# Tuning a helical minibinder against a DUF4125 family protein

The starting design is an 87-residue minibinder that lays its first and fourth helices against a largely helical target, a DUF4125 family protein from Lachnospiraceae.

Target sequence: MTAQELIGAYDAERPNQIDTGVKLSWIQKVEWMILRETVLTHSNDPRFTPRTKPGEETSAPFDPERYFDTWGLESELLAPPPYEDVYTYYLDMRQALNAGETKRYNQMTSLYNNAMLTFQQYYNRTYRPIKKSKRFLRHECL

Starting binder sequence: SEKRRRYRRLYFRYLDLIDERAREPGSAEIDAEMKRVLREALALDAPEDFRREAEAVLAEPVRNGPPEFFRYLDRAAAAFLEAARSQ

In silico complex, binder last:
């Protein structure tokens, strides 16, 4: 699922007047959290691990400093179906914030945090955690 | 390349601060840090669209975070994303 597909599905279910560039920046915030807190603290995800099998061309090493250089509407989202609710709830959360709807903002924040936890639990079971502390990568974000 | 890296780090810091601002309304410390980040990014030969949106945030006197203030922050975030990509 691409960022464009997510925004299209979101707008079909929840008509809004929010600029697409704003919604894209909100999705990229979630992508930044996932990359920083989840992907970079794990190994052996084939999307980000150089290929080492005999007979295959070695892919370029993943460079997290440059991941977002080409990121945009056509980019595949880091949290694939069925975990795309991390993006949907964050969009709902930010829409509520922009509308001054404090109760809805708090409700959507809880749904977002739960969806993120669910995705992170899946990721932890699927890919091997790096034994070095997450604090090394993001202590200022906690 | 170095300028692009600095833009990208400032951009993600700015996005993190918007969320922190929403969780701690009225924090002068968070507001000052957001403005510092925008001023630092403007010093890196900012594109015109980003400069315009960032200066609108810098001029905004809002302290308690009404809905209009977050709309200013989010417009600047969208322009900042495009500025970081174009460096």
């Amino acid at each position: 699922m691409t960022a464009q597909e997510l925004i299209g599905a979101y707008d079909a279910e929840r008509p809004n007047q929010i600029d697409t560039g704003v919604k894209l920046s909100w999705i990229q915030k979630v992508e930044w959290m996932i990359l920083r807190e989840t992907v970079l603290t794990h190994s052996n995800d084939p999307r980000f691990t150089p290929r080492t099998k005999p007979g295959e061309e070695t892919s370029a090493p993943f460079d997290p400093e440059r991941y977002f250089d080409t990121w945009g509407l056509e980019s595949e989202l880091l949290a694939p179906p069925p975990y795309e609710d991390v993006y949907t709830y964050y969009l709902d959360m930010r829409q509520a914030l922009n509308a001054g709807e404090t109760k809805r903002y708090n409700q959507m924040t809880s749904l977002y945090n739960n969806a993120m936890l669910t995705f992170q639990q899946y990721y932890n079971r699927t890919y091997r955690p790096i034994k070095k502390s997450k604090r090394f990568l993001r202590h200022e974000c906690l | 390349s170095e300028k692009r890296r600095r833009y990208r780090r400032l951009y993600f810091r700015y996005l993190d601060l918007i969320d922190e601002r929403a969780r701690e309304p009225g924090s002068a410390e968070i507001d000052a840090e957001m403005k510092r980040v925008l001023r630092e990014a403007l010093a890196l030969d900012a594109p015109e669209d980003f400069r315009r949106e960032a200066e609108a945030v810098l001029a905004e006197p809002v302290r308690n975070g009404p809905p209009e203030f977050f709309r200013y922050l989010d417009r600047a975030a969208a322009a900042f994303l495009e500025a970081a990509r174009s460096q």

All structures here are computed models, so every effect on binding should be read as a prediction rather than a measurement.

Helix 1 of the binder begins with Arg4, Arg8 and Arg9, which form salt bridges with an acidic patch made by the target's Glu65 and Asp69. Next, binder Tyr11 hydrogen-bonds to target Gln28, and binder Phe12 rests against target Gln28, Trp32 and Phe68. The charges then reverse: the binder's Asp16 and Asp19 pair with the target's Lys29, and also with its Arg36 and Arg94, respectively. Binder Ala22 lies against target Leu97.

On helix 4, the binder's Pro67, Phe70 and Arg71 cover the target's stretch from Leu97 to Gly100. Binder Asp74 hydrogen-bonds to target Trp26 and Asn98 and pairs with Arg94. The binder's Ala78 and Leu81 follow the target helix from Gly21 to Ser25, and binder Arg85 reaches the backbone of target Trp71.

Every mutation below is made in the binder. Each mutant is built from and compared with the best design so far, called the template.

1. Y72Q is superior to the starting design by the score. Position 72 lies on helix 4, and neither the aromatic tyrosine nor the smaller, polar glutamine keeps in contact with the target. The contacts therefore do not explain the gain, although an indirect effect on the binder's own structure is possible. This mutant becomes the template.

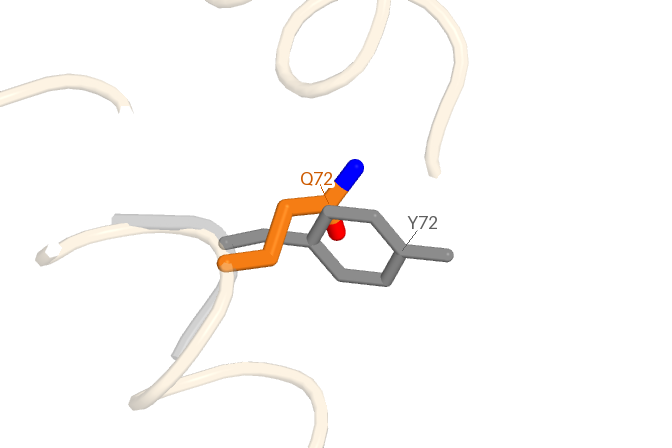
The Y72Q site, with the old side chain in gray and the new one in orange; target residues are blue in these close-ups, but none is near enough to appear here. Only one of the repeated predictions is pictured each time, with dashes for its possible hydrogen bonds; the description keeps to bonds found in a majority of the models.

2. K3R is level with the template by the score. The mutation exchanges one long, positive side chain for another near the start of helix 1, and neither engages the target consistently. Binder Arg8 stops packing against target Glu65, with no evident cost. Lys3 is retained.

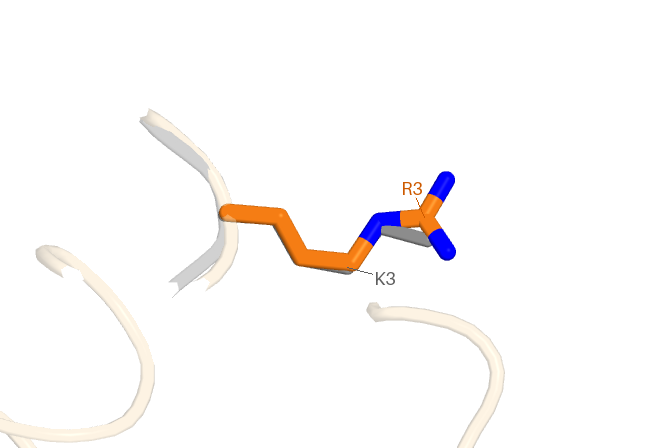
The K3R site, with no target residue close enough to be drawn.

3. With R8H, the mutant is far inferior by the score. In the template, Arg8 on helix 1 lies against the target's Glu65, donates a hydrogen bond to that residue's backbone and forms a salt bridge with target Asp69. The histidine mutant cannot be placed on the target with confidence, so its contacts are unknown. Histidine is shorter and mostly uncharged at neutral pH, and it probably cannot stand in for arginine at this acidic patch.

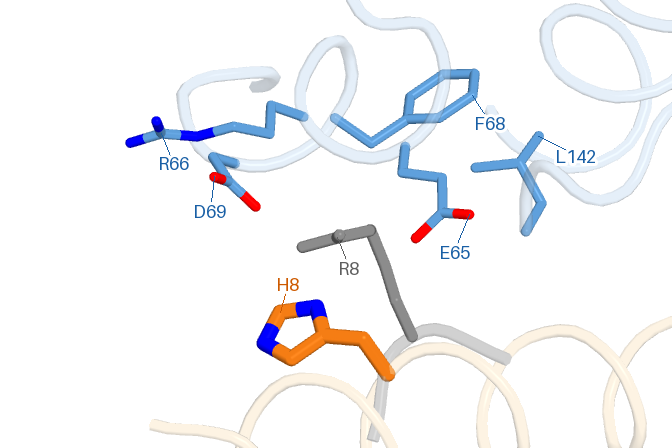
R8H laid onto the template's pose, near target Glu65, Arg66, Phe68, Asp69 and Leu142.

4. The double mutant R5N/F70N is also far inferior by the score. In the template, Arg5 on helix 1 packs and pairs with target Glu65, while Phe70 on helix 4 rests against target Leu97. Neither asparagine holds a contact. The binder shifts, its Asp19 loses the salt bridge to target Arg94, and its Pro67 leaves target Ala99 and Gly100. A charge pair and a hydrophobic contact disappear together, so the loss cannot be assigned to either mutation alone.

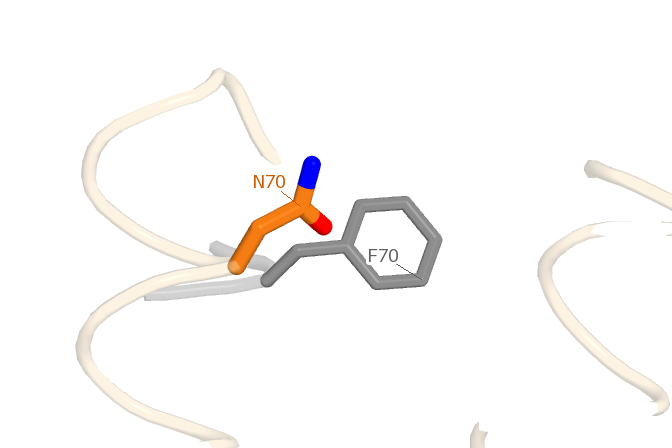
F70N, with the template binder laid onto the mutant's pose and no target residue near enough to be drawn.

5. By the score, A22G/F70H is inferior by a wide margin. Both original residues lie against the target's Leu97, Ala22 from helix 1 and Phe70 from helix 4. Gly22 only grazes target Leu97 and Tyr105, whereas His70 keeps the Leu97 contact and adds target Asn98. Glycine removes a methyl group and tends to destabilize helices, and histidine gives the leucine a more polar partner. Either effect could be responsible.

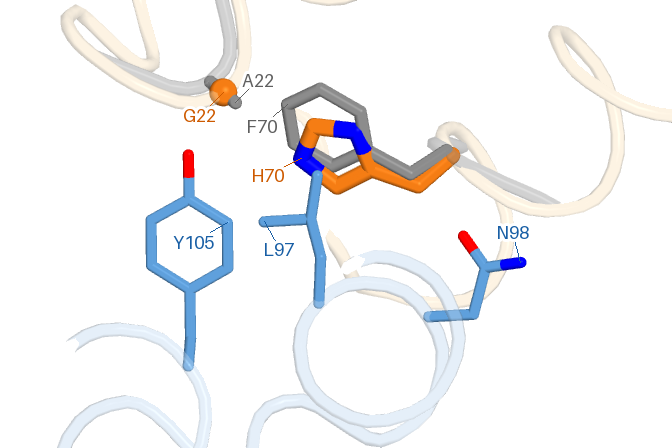
A22G and F70H beside target Leu97, Asn98 and Tyr105.

6. R9D makes the design far inferior by the score. In this template, Arg9 on helix 1 lies against Leu142, the target's last residue, and the short aspartate finds no lasting partner. The mutation also places a negative charge among the arginines that face the target's Glu65 and Asp69. The charge reversal may matter as much as the lost packing, since it makes this end of the helix a poorer match for an acidic surface.

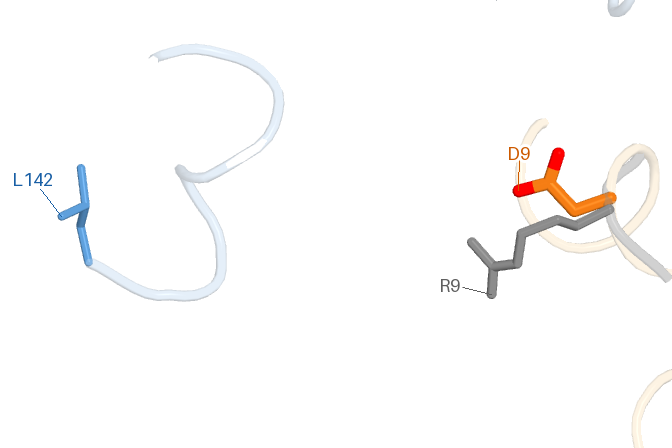
R9D beside target Leu142.

7. F12V/R85Y is far inferior to the template by the score. Phe12, in the middle of helix 1, fits among the target's Gln28, Trp32, Phe68 and Leu142. Arg85, at the end of helix 4, only brushes target Leu24, Trp71 and Gly72. The mutant has no reliable binding position from which to read new contacts. Valine is too small to fill the space of a phenyl ring and is less favorable in a helix, but this pair alone cannot separate its effect from that of the tyrosine.

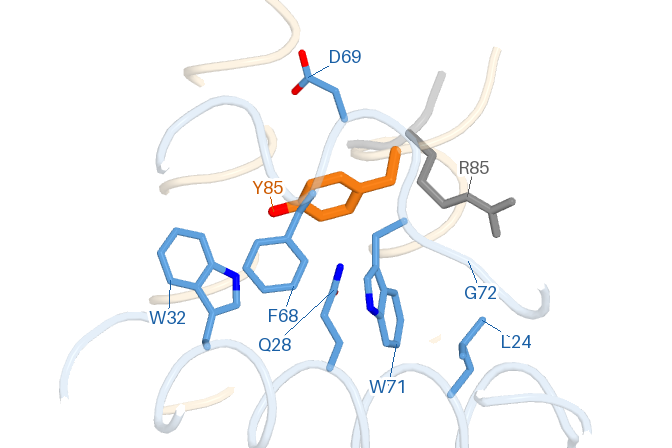
R85Y in the double mutant, with target Leu24, Gln28, Trp32, Phe68, Asp69, Trp71 and Gly72.

8. R85Y alone is inferior by the score. Tyr85 trades the arginine's glancing contacts for packing against the target's Phe68 and Asp69, and binder Arg71 gains a backbone hydrogen bond with target Asn98. However, binder Arg8 loses both its packing and its hydrogen bond with target Glu65. The tyrosine may disturb the patch that Arg8 occupies, in which case the new contacts come at the expense of more useful ones. The decline is smaller than with F12V/R85Y, which suggests that F12V adds damage of its own.

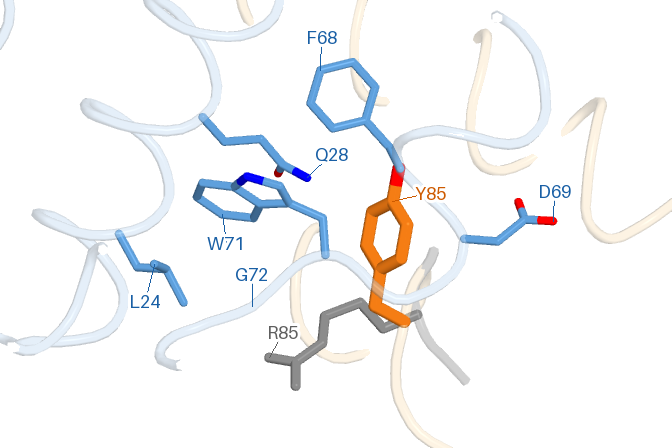
R85Y alone, with target Leu24, Gln28, Phe68, Asp69, Trp71 and Gly72.

9. R8N gives a mutant that is far inferior by the score. The arginine's hold on the target's Glu65 and Asp69 is again removed, and the resulting complex is too uncertain to interpret. Asparagine can donate hydrogen bonds, but it is short and neutral. Together with R8H, this suggests that polarity is not enough at position 8, and that reach, positive charge or both are needed.

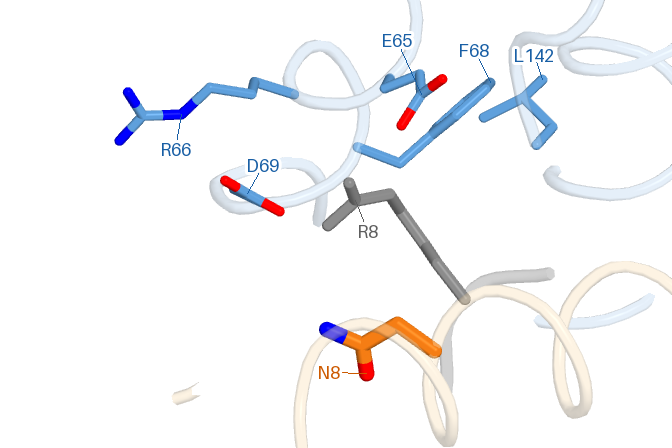
R8N laid onto the template's pose, near target Glu65, Arg66, Phe68, Asp69 and Leu142.

10. The score places P67R/R71E as far inferior. Both positions lie early in helix 4, where Pro67 sits against the target's Ala99 and Gly100, and Arg71 lies along target Asn98 and hydrogen-bonds to its backbone. Arg67 makes only a faint contact with Asn98, and Glu71 makes none that persists. Binder Asp19 also loses its salt bridge to target Arg94. A flexible arginine probably fits less snugly than the compact proline, and glutamate cannot donate a hydrogen bond to a backbone carbonyl. Their separate costs are unknown.

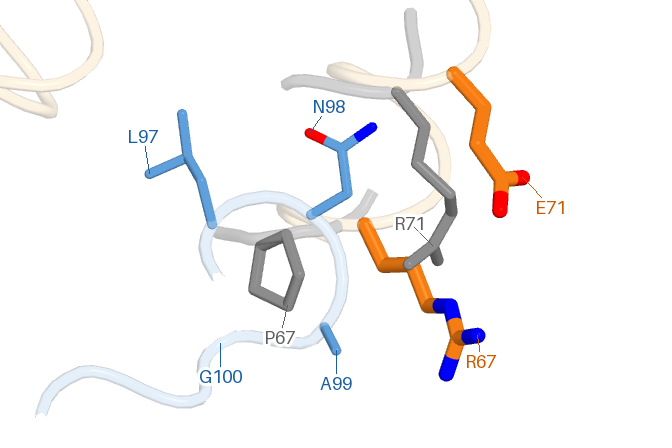
P67R and R71E beside the target stretch from Leu97 to Gly100.

11. Although it keeps an aromatic ring, F12W is far inferior by the score. Trp12 still lies against the target's Gln28, Trp32 and Phe68, and only the contact with target Leu142 is lost. So modest a change in contacts does not fully explain so large a decline. The bulkier indole may fit poorly in a site that accommodates a phenyl ring, which would make shape as important here as aromatic character.

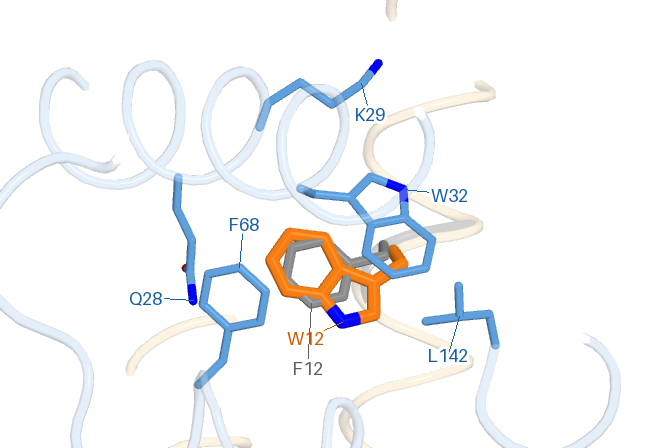
F12W among target Gln28, Lys29, Trp32, Phe68 and Leu142.

12. R8Y proves far inferior by the score. As with histidine and asparagine, the model cannot settle on a position for the binder once Arg8's links to target Glu65 and Asp69 are gone. Tyrosine is large and can donate a hydrogen bond, but it is rigid and uncharged. What all these replacements lack is a positive charge on a long, flexible arm, and that is the likeliest requirement at position 8.

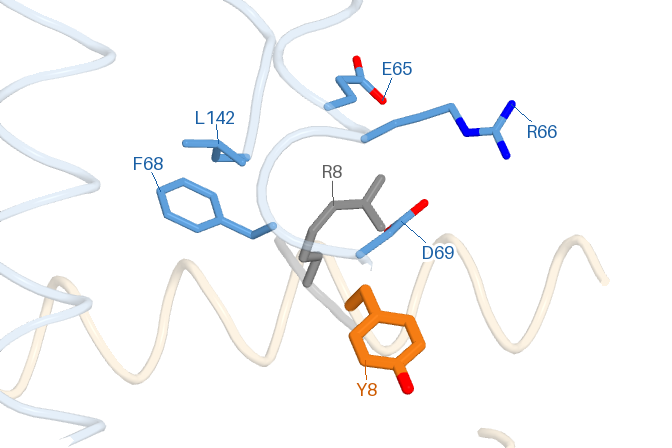
R8Y laid onto the template's pose, near target Glu65, Arg66, Phe68, Asp69 and Leu142.

13. For F70E/L81I, the result is far inferior by the score. On helix 4, Glu70 touches the target's Leu97 and Asn98, but it sets a charged group beside a leucine that had a phenyl ring as its partner. Ile81 contacts target Gln28 in place of Leu24 and Ser25. Elsewhere, binder Ala22 loses target Leu97, and binder Pro67 loses target Gly100. Both the added charge and isoleucine's branching near the backbone could unsettle the fit. Polar replacements of Phe70 have fared badly, but always alongside another mutation.

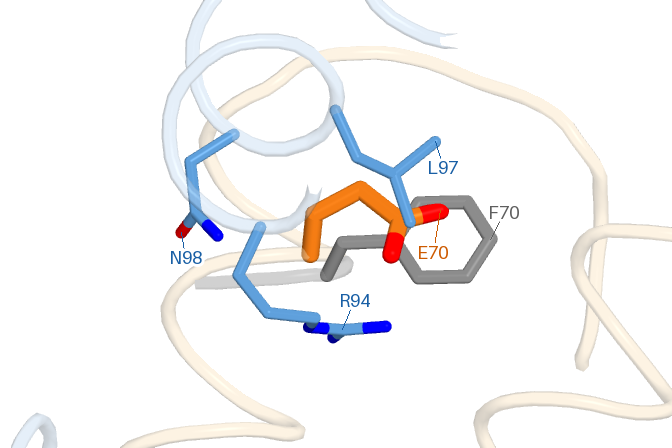
F70E beside target Arg94, Leu97 and Asn98.

14. F12Y/R85I is far inferior by the score, and its placement on the target is uncertain. Tyrosine adds a hydroxyl to the ring that sat among target Gln28, Trp32, Phe68 and Leu142, where a polar tip may lack room or a partner. Isoleucine removes the charge of Arg85 and shortens a side chain that only skimmed the target. A close fit around Phe12 would agree with the valine and tryptophan mutants, although R85I may share the blame.

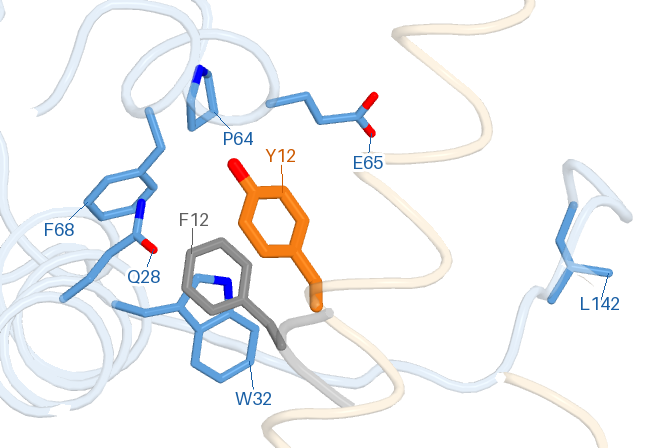
F12Y with target Gln28, Trp32, Pro64, Glu65, Phe68 and Leu142.

15. R21I/A41L is superior by the score. Positions 21 on helix 1 and 41 on helix 2 make no sustained contact with the target, before or after mutation, yet the binder shifts. Its Arg5 gains a salt bridge with target Asp69, its Arg8 packs against target Phe68, and its Arg9 against target Trp32. In exchange, binder Arg8 stops packing against target Glu65, and binder Tyr11 leaves target Gln28. The new hydrophobic side chains may alter packing within the binder and thus how helix 1 is presented, but neither can be credited alone. This mutant, which still carries Y72Q, becomes the template.

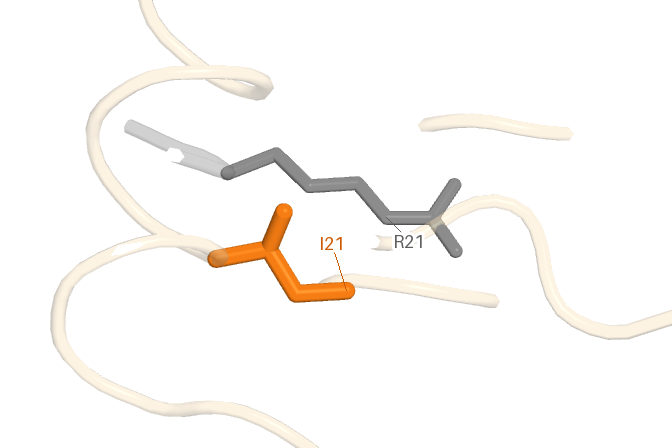
R21I, with the previous template laid onto the mutant's pose and no target residue close enough to be drawn.

16. Against the new template, Y11F/R75L is far inferior by the score. In the shifted pose, Tyr11 on helix 1 hydrogen-bonds to the target's Trp26, and Arg75 on helix 4 forms a salt bridge with the target's Asp19. Phe11, lacking the hydroxyl, only grazes target Ser25 and Trp26, while Leu75 just reaches target Val22. Binder Arg71 gains packing with target Asn98, but binder Asp74 loses target Val22 and binder Ala78 loses target Gly21. The hydrophobic replacements appear not to compensate for the lost polar bonds, though the pair does not reveal which bond matters more.

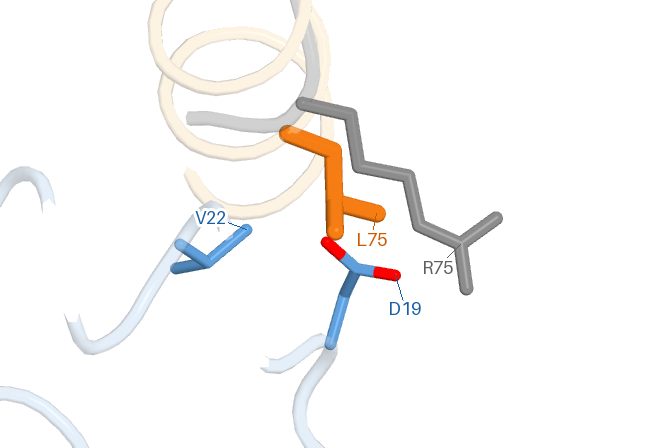
R75L beside target Asp19 and Val22.

17. I18L is comparable to the template by the score. Ile18 on helix 1 rests against the target's Leu97, and leucine touches it more lightly. The two side chains have the same size and similar hydrophobicity, so this position seems to tolerate a change in branching. Ile18 is retained.

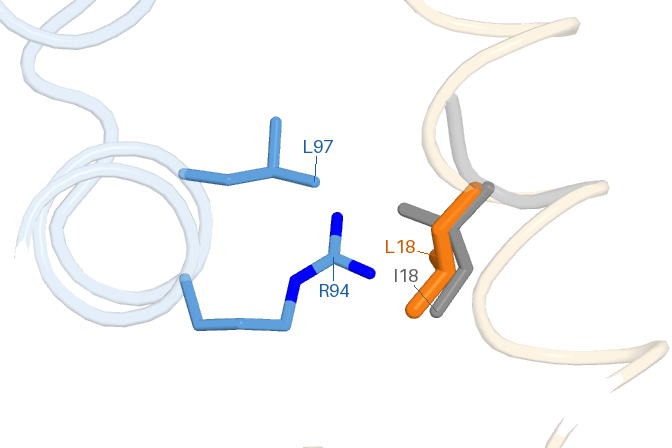
I18L beside target Arg94 and Leu97.

18. R23V leaves the score essentially unchanged. Neither the long, charged arginine nor the small, hydrophobic valine has a stable partner on the target at this end of helix 1. Unlike the arginines near the acidic patch, Arg23 appears to contribute little to predicted binding. The template stays as it is.

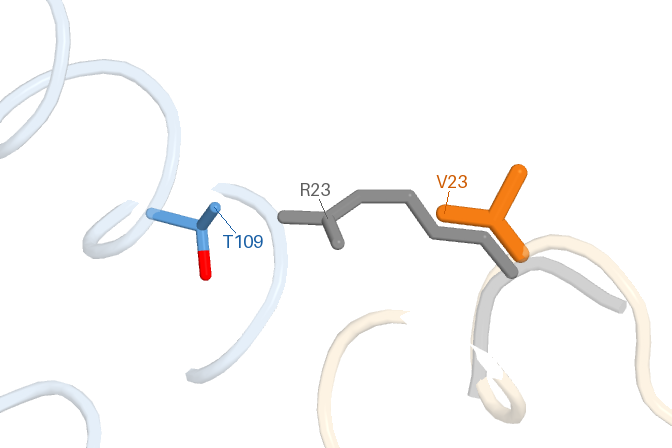
R23V near target Thr109.

19. By the score, F70Y/D74N is inferior. In this template, Phe70 on helix 4 only brushes the target's Asn98, and Tyr70 makes no steady contact. Asp74 is more closely engaged, lying against target Val22 and Trp26 and hydrogen-bonding to Asn98, whereas Asn74 only skims target Leu97 and Asn98. The binder shifts: its Leu81 gains target Ser25, but its Ala78 leaves target Gly21 and its Arg85 loses a salt bridge with target Glu74. The contacts point toward loss of the aspartate's carboxylate as the cause, although no single mutant confirms this.

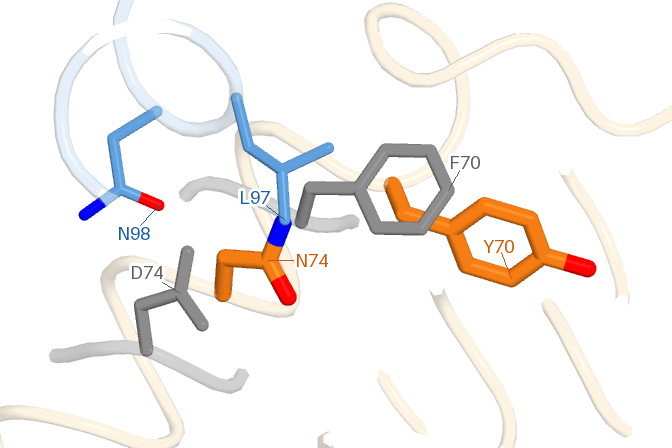
F70Y and D74N near target Leu97 and Asn98, with the template binder laid onto the mutant's pose.

The best design overall is mutant 15, which carries R21I/A41L/Y72Q. It is far superior to the starting design by the score, and its interface is predicted with confidence.

Final binder sequence: SEKRRRYRRLYFRYLDLIDEIAREPGSAEIDAEMKRVLRELLALDAPEDFRREAEAVLAEPVRNGPPEFFRQLDRAAAAFLEAARSQ

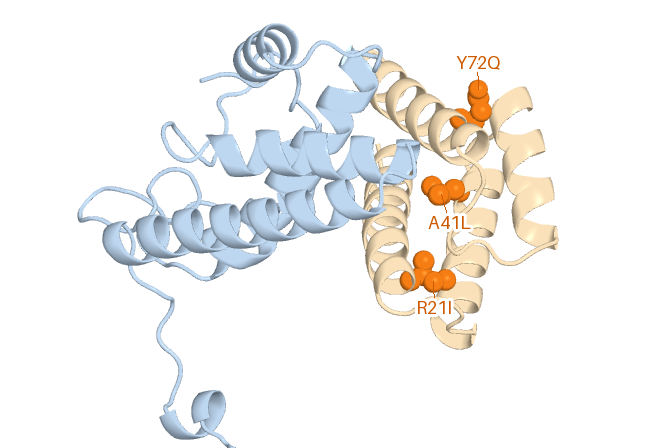
The final complex, with the target in pale blue, the binder in pale orange and the side chains that differ from the start as orange spheres.

The predictions favor a binder that matches the target's changing chemistry along helix 1. At the acidic patch of target Glu65 and Asp69, they favor long, positive side chains, supplied by Arg5, Arg8 and Arg9 and supported by a hydrogen bond from Arg4 to the Asp69 backbone. The evidence is strongest for Arg8. Position 12 appears to need a phenylalanine-sized hydrophobic ring, which finally lies against target Gln28, Lys29 and Trp32. Farther along, the final model pairs the binder's Asp16 and Asp19 with the target's Lys29 and Arg94. It also sets binder Leu15 against those two basic residues, Ile18 against target Leu97 and Ala22 against target Tyr105. Of these positions, only 18 was varied alone, and it accepts leucine.

On helix 4, the models favor Asp74 beside target Val22, Trp26 and Asn98, Arg75 opposite target Asp19, and the small Ala78 against target Gly21 and Val22. Arg85, which finally pairs with target Glu74, is preferred to tyrosine. Support for Asp74 and Arg75, and for the hydrogen bond from binder Tyr11 to target Trp26, comes from double mutants and is less certain.

The predictions argue against neutral residues at position 8, an acid at position 9 and a larger ring at position 12. More tentatively, they disfavor a smaller or more polar side chain at 12, polar replacements of Phe70, and disruption of Pro67 and Arg71. The gains all come from positions with no steady contact with the target, so the favored course is to preserve the interface side chains and vary the residues around them.